# Fitting a helical minibinder to the Head Tail Connector Protein

This site on the Head Tail Connector Protein poses a problem of mixed chemistry. Methionines, branched aliphatic side chains and a tyrosine lie among glutamines and charged groups. A binder has to cover the oily patches without cutting their polar neighbors off from hydrogen-bonding partners. All structures and binding effects described here are computed predictions, not experimental measurements.

Target sequence: MNVDLLTMLKVDLGITAEAYNDRLYADLQAAKSYIAREGITLNETIEDDQLVVQYAAWLWRKRGGDEQSSMPRMLRYLLNNRLFSEKMRGNDDG

Starting binder, 66 residues: DALEEILKEAKKHVKKLEKKLKEAAENSDDDDDDPDIIKVLRYAIEFYKEFIKKLKKQIKRQRKKR

Predicted starting complex, target first:
């Protein structure tokens, strides 16, 4: 479903070490779960891929910062746009 | 206000990605380059550039809404 998201996440965070791959992958999976909980059915589109990557990057930074930082305004806006598109399309017509 | 702050974040993100794309393209001097990095960067940059265009239009509309 998601192609090369790990690569994009590592680029976004500036992480090159392979030792972090499992944890970064876990953040990607968590991001997908949280986005789905908001009512978004993720597809393999550029928009959805960027949502997952940005959400996972936020999860990574929160964990590293030891406090619950607020969601970046851009990420919240991207989520809202995607949710609006989800509601407008009804989903099942293709 | 809020939309302008989001635009600022998006522009900063695009500049970061473009810098990384340029570095990746300059460093692929052998045949074992990493096309996945270039592909994902182009992919992301195109998305955020469109996002920025839409944001600019929304900000313009909000300023007329007074």
């Amino acid at each position: 479903m998601n192609v090369d998201l790990l690569t994009m996440l590592k680029v976004d965070l500036g992480i090159t070490a392979e030792a972090y791959n499992d944890r970064l992958y876990a953040d990607l999976q968590a991001a997908k779960s949280y986005i789905a909980r908001e009512g978004i059915t993720l597809n393999e589109t550029i928009e959805d891929d960027q949502l997952v990557v940005q959400y996972a990057a936020w999860l990574w930074r929160k964990r590293g910062g030891d406090e619950q930082s607020s969601m970046p305004r851009m990420l919240r806006y991207l989520l809202n746009n995607r949710l609006f598109s989800e509601k407008m399309r009804g989903n099942d017509d293709g | 206000d809020a939309l302008e702050e989001i635009l600022k974040e998006a522009k900063k993100h695009v500049k970061k990605l473009e810098k990384k794309l340029k570095e990746a393209a300059e460093n692929s001097d052998d045949d074992d380059d990493d096309p996945d990095i270039i592909k994902v960067l182009r992919y992301a940059i195109e998305f955020y550039k469109e996002f920025i265009k839409k944001l600019k239009k929304q900000i313009k509309r909000q300023r007329k809404k007074r």

The binder presents two helices. Along the first, Ile6 rests against target Arg73, Met74 and Tyr77. Along the second, Ile37, Val40, Leu41 and Ala44 cover target Met8 and Val11, while Tyr43, Phe47, Tyr48 and Phe51 form an aromatic strip reaching from target Ile46 to Leu78. Each variant is made from, and compared with, the current lead, meaning the best design so far. Mutations are always in the binder.

## Variant 1: I6L/L17F/A44H

Binder Ile6 contacts target Arg73, Met74 and Tyr77. Leu17 only grazes target Met8, while Ala44 sits against it. The variant ranks better and becomes the current lead.

Leu6 keeps the same partners, and Phe17 reaches target Val11. His44 retains the packing and adds hydrogen bonds to the target's Met8 backbone and Gln50, although binder Glu9 and His13 lose hydrogen bonds. Pairing polar groups beside an oily patch plausibly helps, but no mutation can be credited alone.

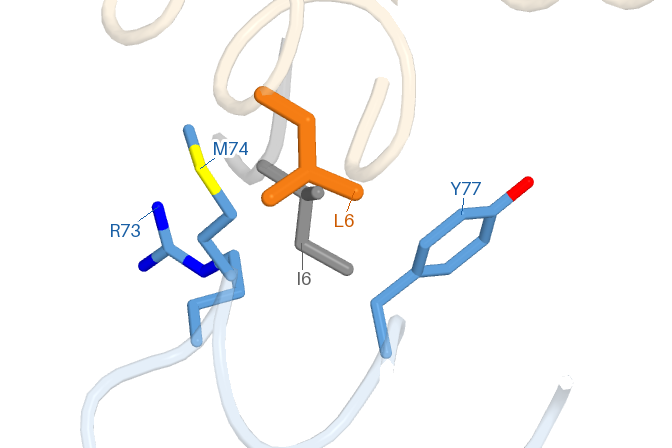
I6L beside target Arg73, Met74 and Tyr77, with the old side chain gray, the new one orange and target residues blue. In every panel, a dashed line is a polar contact in that particular model; the description keeps to bonds found in a majority of the models.

## Variant 2: E5R/A10L/K16R

Binder Glu5, Ala10 and Lys16 lightly brush target Arg73, Met74 and Asp12, respectively. The result is a large predicted loss.

No reliable binding geometry emerges, so contacts cannot explain it. Repulsion between the new Arg5 and target Arg73 is one possibility.

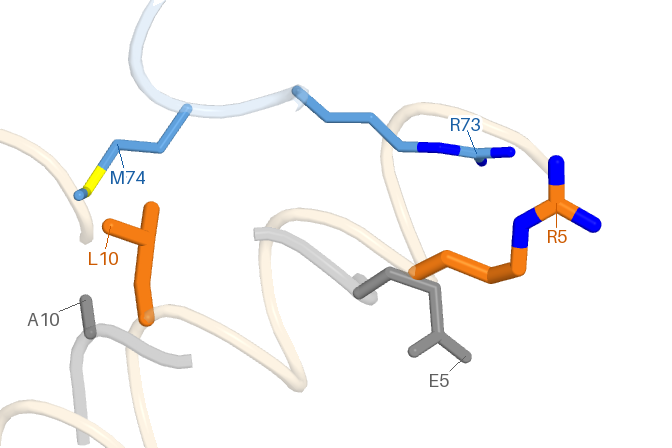
E5R and A10L with target Arg73 and Met74.

## Variant 3: Y48W

Binder Tyr48 lies against target Gln50 and Met74 and hydrogen-bonds to Gln50 and Gln54. Tryptophan is predicted to stabilize the complex, and it is carried forward.

Trp48 keeps both packing partners but neither hydrogen bond, and binder Leu55 loses contact with target Tyr77. This gain belongs to a single mutation. The broader indole ring probably covers the surface well enough to outweigh the lost bonds.

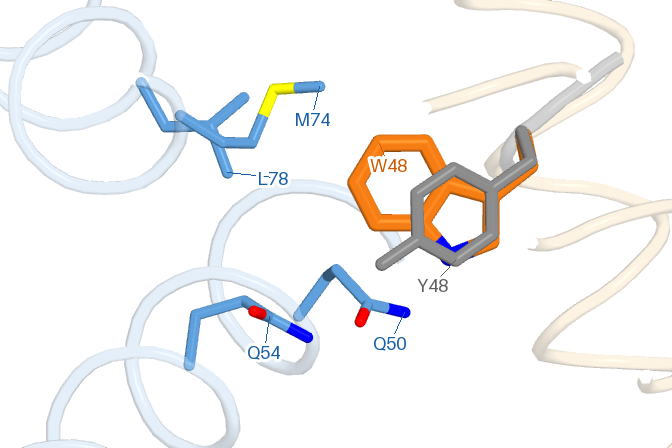
Y48W among target Gln50, Gln54, Met74 and Leu78.

## Variant 4: Y43L

Binder Tyr43 nestles among target Val3, Met8, Ile46 and Asp49, hydrogen-bonding to Asp49 and the Ile46 backbone. With leucine, the design ranks worse.

Leu43 retains only target Val3, and binder Glu46 loses its contact with target Ile46. The position appears to need tyrosine's reach, its hydroxyl, or both.

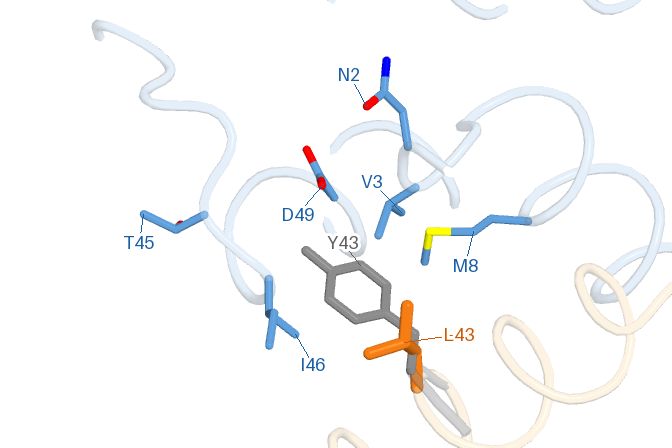
Y43L with target Val3, Met8, Ile46 and Asp49.

## Variant 5: A10M/E46D/F51L

Binder Ala10 skims target Met74, Glu46 leans on target Ile46, and Phe51 covers target Met74, Tyr77 and Leu78. This variant is expected to be a much weaker binder.

Met10 gains packing against target Met74 and Tyr77, but Asp46 has no lasting contact and Leu51 scarcely reaches the surface. Binder Tyr43 and His44 also lose their hydrogen bonds to the target backbone. Shortening two side chains may unseat the second helix.

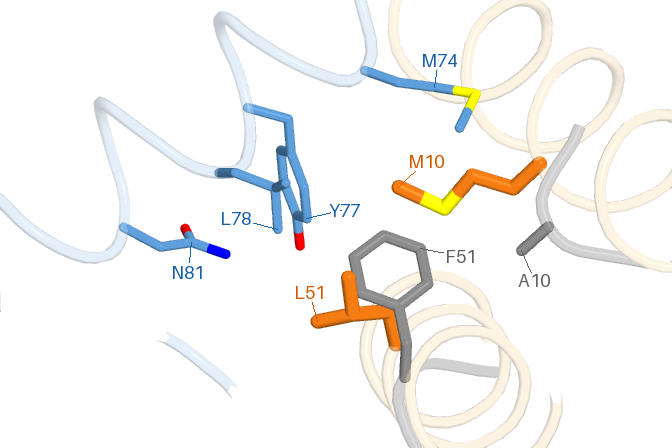
F51L and A10M near target Met74, Tyr77, Leu78 and Asn81.

## Variant 6: E5L

Binder Glu5 has no persistent target contact in the current lead. Substituting leucine leaves the ranking about level, and the mutation is not kept.

Leu5 does rest against target Arg73, but such a peripheral contact seems to be worth little.

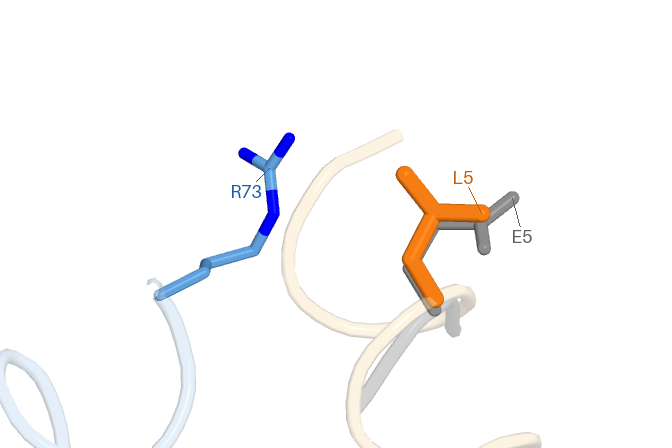
E5L beside target Arg73.

## Variant 7: E9Y/V40S/E46K

Binder Glu9 touches target Met74, Val40 covers target Thr7, Met8 and Val11, and Glu46 meets target Ile46. The combination ranks far worse.

The binder docks differently, with Tyr9 on target Met1, Val3 and Ile46, Ser40 near target Leu78, and Lys46 without a steady partner. A hydroxyl facing the oily patch may disfavor the original arrangement, though the other mutations could also contribute.

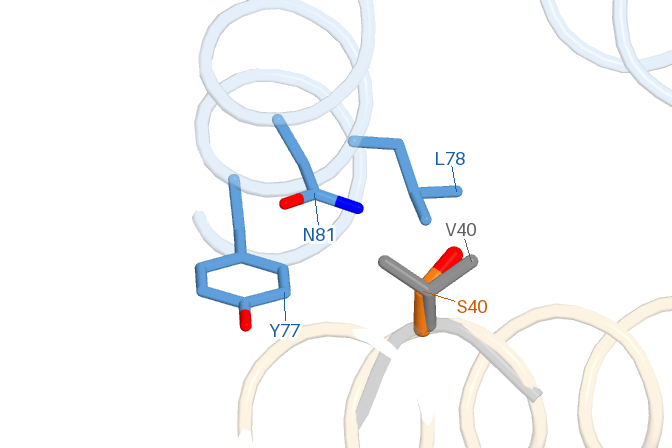
V40S near target Tyr77, Leu78 and Asn81, with the earlier binder overlaid on the variant's pose.

## Variant 8: K39V

Binder Lys39 makes only glancing contact with target Val3. Valine brings no appreciable predicted change, so the current lead stands.

Val39 merely brushes target Met1 and Val3, probably too distantly for its hydrophobicity to matter.

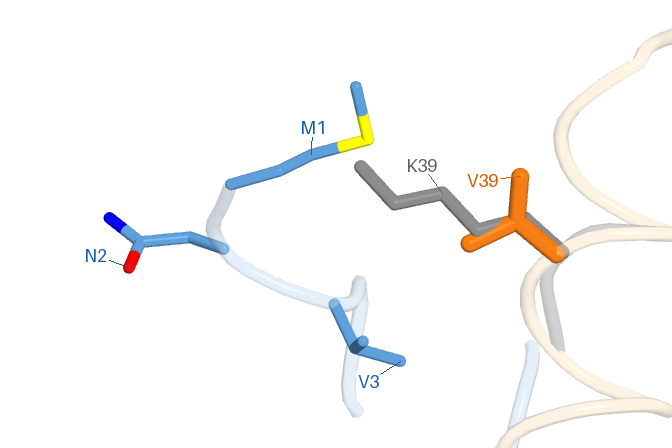
K39V near target Met1, Asn2 and Val3.

## Variant 9: E9W/H44F/E46W

Binder Glu9 and Glu46 touch target Met74 and Ile46, respectively, while His44 bridges the target's Met8 backbone and Gln50. The three aromatic replacements are predicted to destabilize the complex severely.

The binder cannot be placed with confidence. Phenylalanine cannot make histidine's hydrogen bonds, and two tryptophans may crowd the interface, but both explanations remain conjecture.

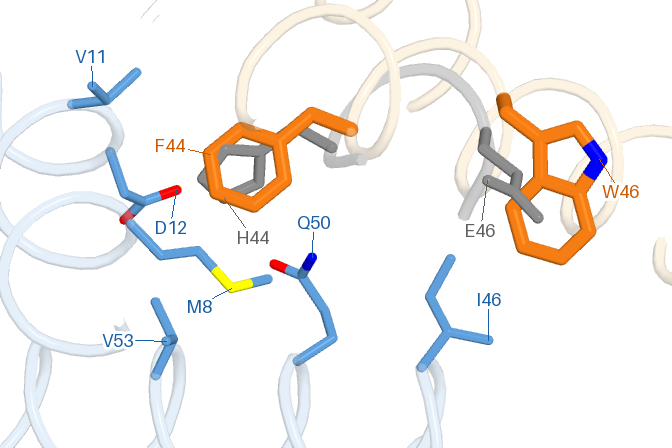
H44F and E46W overlaid on the earlier pose, near target Met8, Ile46 and Gln50.

## Variant 10: Y43I/H44Q/F51V

Binder Tyr43 hydrogen-bonds to target Ile46 and Asp49, and His44 to target Met8 and Gln50. Phe51 spans target Met74, Tyr77 and Leu78. Replacing all three rings gives a predicted loss.

Ile43 keeps only packing with target Val3 and Ile46, Gln44 keeps only the bond to target Gln50, and Val51 hardly reaches its patch. New contacts elsewhere, including a salt bridge from binder Glu5 to target Arg73, apparently cannot compensate for a thinner central interface.

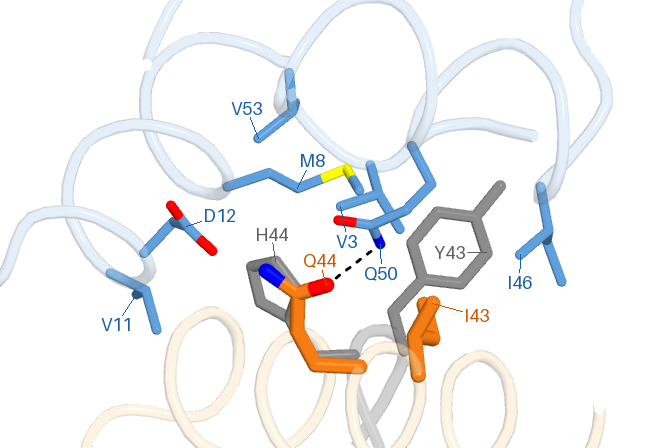
Y43I and H44Q with target Val3, Met8, Ile46 and Gln50.

## Variant 11: E9Q/I37V/K54R

Binder Glu9 contacts target Met74, Ile37 contacts target Val11, and Lys54 grazes target Glu47. The variant ranks about the same and is set aside.

Gln9 and Val37 make only faint contacts, and Arg54 has no steady one. The original contacts therefore seem to contribute little.

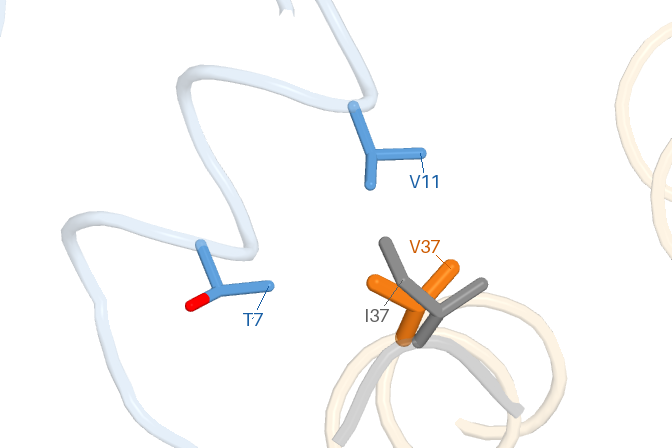
I37V beside target Thr7 and Val11.

## Variant 12: K39I/V40A/F47Q

Binder Lys39 skims target Val3, Val40 sits on target Thr7, Met8 and Val11, and Phe47 lies across target Ile46, Glu47 and Gln50. A large predicted loss follows.

There is no dependable model of the complex. Trading a central aromatic ring for a polar amide is a plausible cause, but this variant does not isolate it.

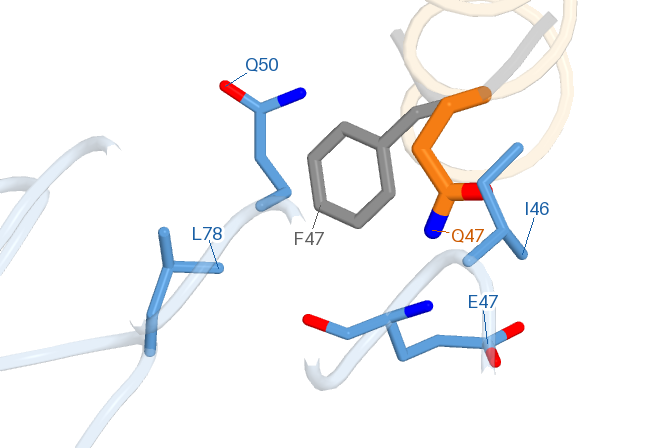
F47Q overlaid on the earlier pose, with target Ile46, Glu47, Gln50 and Leu78.

## Variant 13: V40Y/H44L/F51Y

Binder Val40 and His44 share target Met8, with His44 also bonding to target Gln50, while Phe51 covers target Met74, Tyr77 and Leu78. Much weaker binding is expected from this combination.

No trustworthy placement emerges. Tyr40 may be too bulky, Leu44 has no side-chain hydrogen bonds to offer, and Tyr51 may bring an unpaired hydroxyl to a largely nonpolar patch.

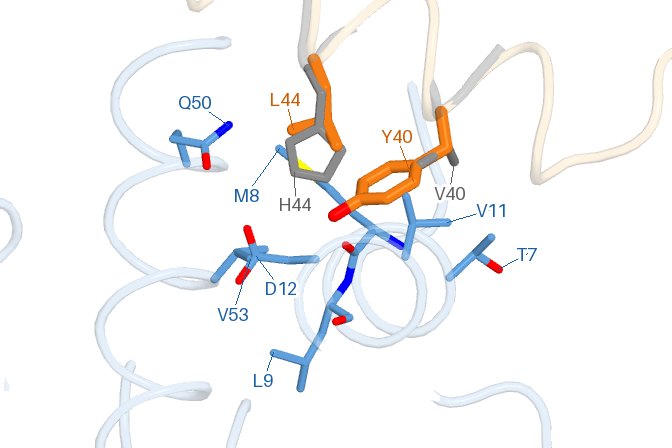
V40Y and H44L overlaid on the earlier pose, near target Thr7, Met8, Val11 and Gln50.

## Variant 14: L3V/L6A/E46L

Binder Leu3 just reaches target Tyr77, Leu6 contacts target Arg73, Met74 and Tyr77, and Glu46 rests on target Ile46. The variant ranks worse.

Val3 and binder Leu55 now settle against target Tyr77, and Leu46 preserves the contact with target Ile46. Ala6, however, keeps only target Tyr77, so its shorter reach is the likeliest explanation.

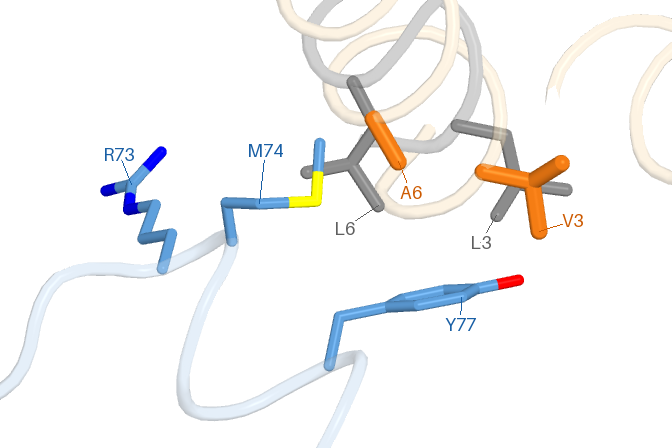
L6A and L3V with target Arg73, Met74 and Tyr77.

## Variant 15: D1S/I37R/V40A

Binder Asp1 has no steady partner, Ile37 touches target Val11, and Val40 covers target Thr7, Met8 and Val11. Together the mutations yield a predicted gain, and all three enter the current lead.

Ser1 remains free, Arg37 only brushes target Thr7 and Val11, and Ala40 keeps target Thr7 and Met8. Binder Tyr43 gains contact with target Met1. A smaller residue at position 40 might let the helix settle more comfortably, but the contacts do not clearly explain the gain. Alanine's presence here also makes V40A a less likely culprit in variant 12.

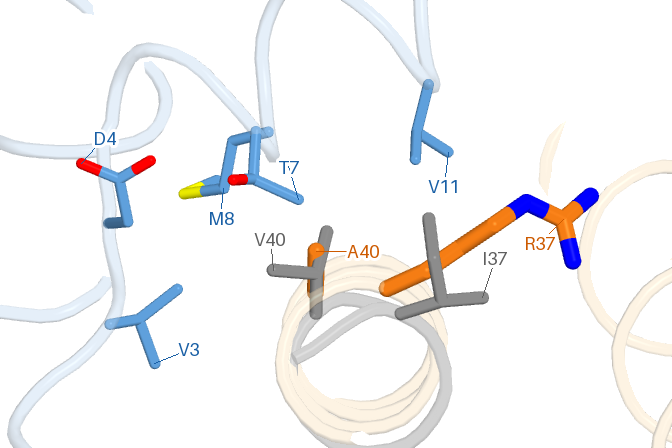
V40A and I37R near target Thr7, Met8 and Val11.

## Variant 16: L3F/F47Y/W48F

Binder Leu3 meets target Tyr77, Phe47 spans target Ile46, Glu47, Gln50 and Leu78, and Trp48 covers target Gln50 and Met74. These mutations are predicted to destabilize the complex greatly.

The binder shifts, putting Phe3 on target Thr7 and Phe48 on target Ile46 and Gln50, while Tyr47 hydrogen-bonds to target Asp12. Aromatic rings may not be interchangeable here, although L3F could also drive the move.

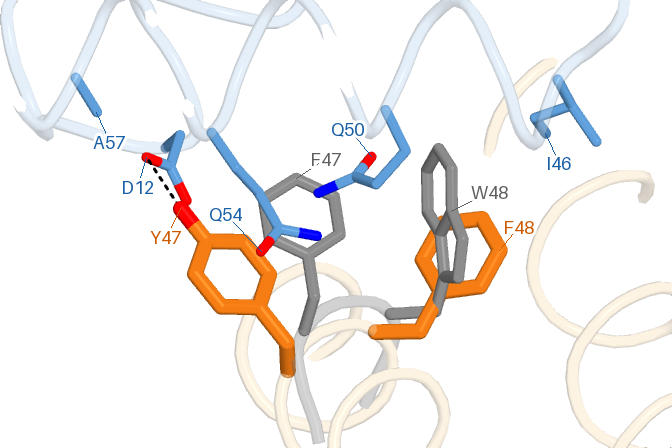
F47Y and W48F with target Asp12, Ile46, Gln50 and Gln54, the earlier binder overlaid on the variant's pose.

## Variant 17: A2R/L3F/A40S

Binder Ala2 lacks a lasting contact, Leu3 rests on target Tyr77, and Ala40 sits against target Thr7 and Met8. The design ranks far worse.

In an altered binding arrangement, Arg2 grazes target Asp4 and Thr7, Phe3 meets target Thr7, and Ser40 meets target Asn81. Phe3 and Ser40 have each accompanied a rearrangement before, so either could be responsible.

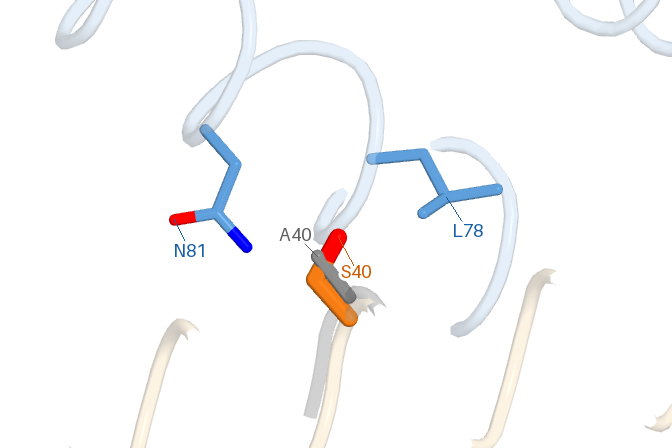
A40S near target Leu78 and Asn81, with the earlier binder overlaid on the variant's pose.

## Variant 18: E46P

Binder Glu46, within the second helix, leans on target Ile46. Proline produces a large predicted loss.

Pro46 makes no steady contact, and binder Tyr43 loses both its packing with target Met1 and its bond to the target's Ile46 backbone. Proline lacks the backbone NH that a helix uses for hydrogen bonding, so local distortion probably outweighs the packing gained elsewhere.

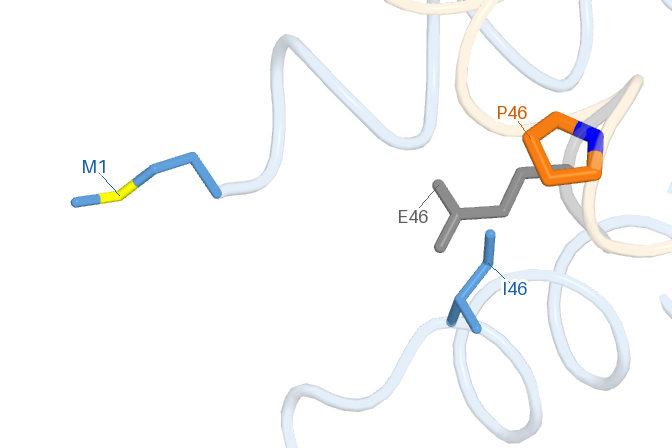
E46P beside target Met1 and Ile46.

## Variant 19: E5Q/E9K/F17I

Binder Glu5 grazes target Arg73, Glu9 touches target Met74, and Phe17 lies on target Val11 and Asp12. The variant is expected to bind far more weakly.

The binder is repositioned, with Lys9 faintly touching target Met1, Val3 and Ile46, and neither Gln5 nor Ile17 holding a contact. A more positive surface near target Arg73, loss of the Phe17 ring, or both may dislodge the first helix.

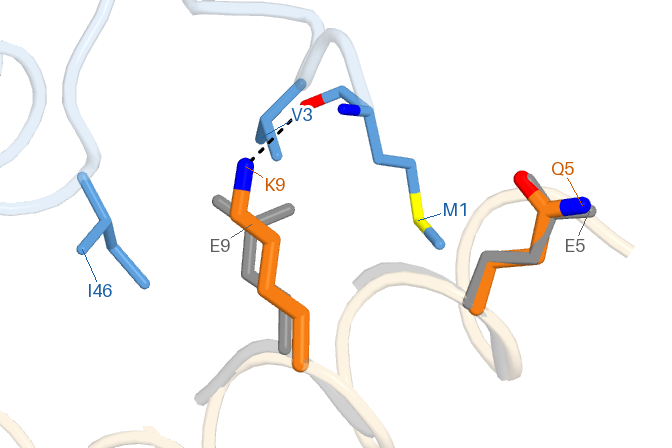
E9K and E5Q with target Met1, Val3 and Ile46, the earlier binder overlaid on the variant's pose.

## The resulting design and what the target asks for

The best design is variant 15, which carries D1S/I6L/L17F/I37R/V40A/A44H/Y48W. It ranks far better than the starting binder, and its interface is predicted with confidence.

Final sequence: SALEELLKEAKKHVKKFEKKLKEAAENSDDDDDDPDRIKALRYHIEFWKEFIKKLKKQIKRQRKKR

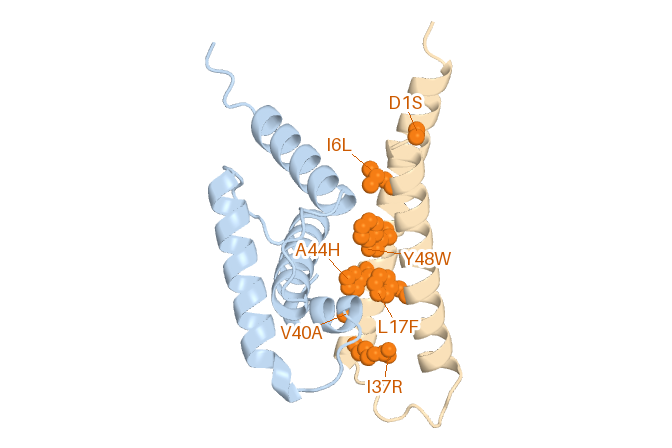
The final complex, with the target pale blue, the binder pale orange and side chains that differ from the start as orange spheres.

The predictions favor a row of rings on the binder's second helix. Where the target offers polar partners beside oily ones, they favor rings that also form hydrogen bonds: Tyr43 to target Asp49 and the Ile46 backbone, and His44 to target Gln50 and the Met8 backbone. Phe47, Trp48 and Phe51 supply broad packing across target Ile46, Gln50, Met74, Tyr77 and Leu78. Single mutations support the choices at positions 43 and 48, while the others are inferred from combinations.

Around this core, the favored design has a small nonpolar residue at position 40 facing target Thr7 and Met8, Phe17 and Leu41 over target Val11, and leucines at positions 3 and 6 beside target Tyr77. The predictions disfavor shrinking the core rings or placing proline in the second helix. More tentatively, they argue against serine or tyrosine at position 40, phenylalanine at position 3, and added positive charge near target Arg73. Extra hydrophobicity at binder positions 5 and 39, on the rim, brings no predicted benefit.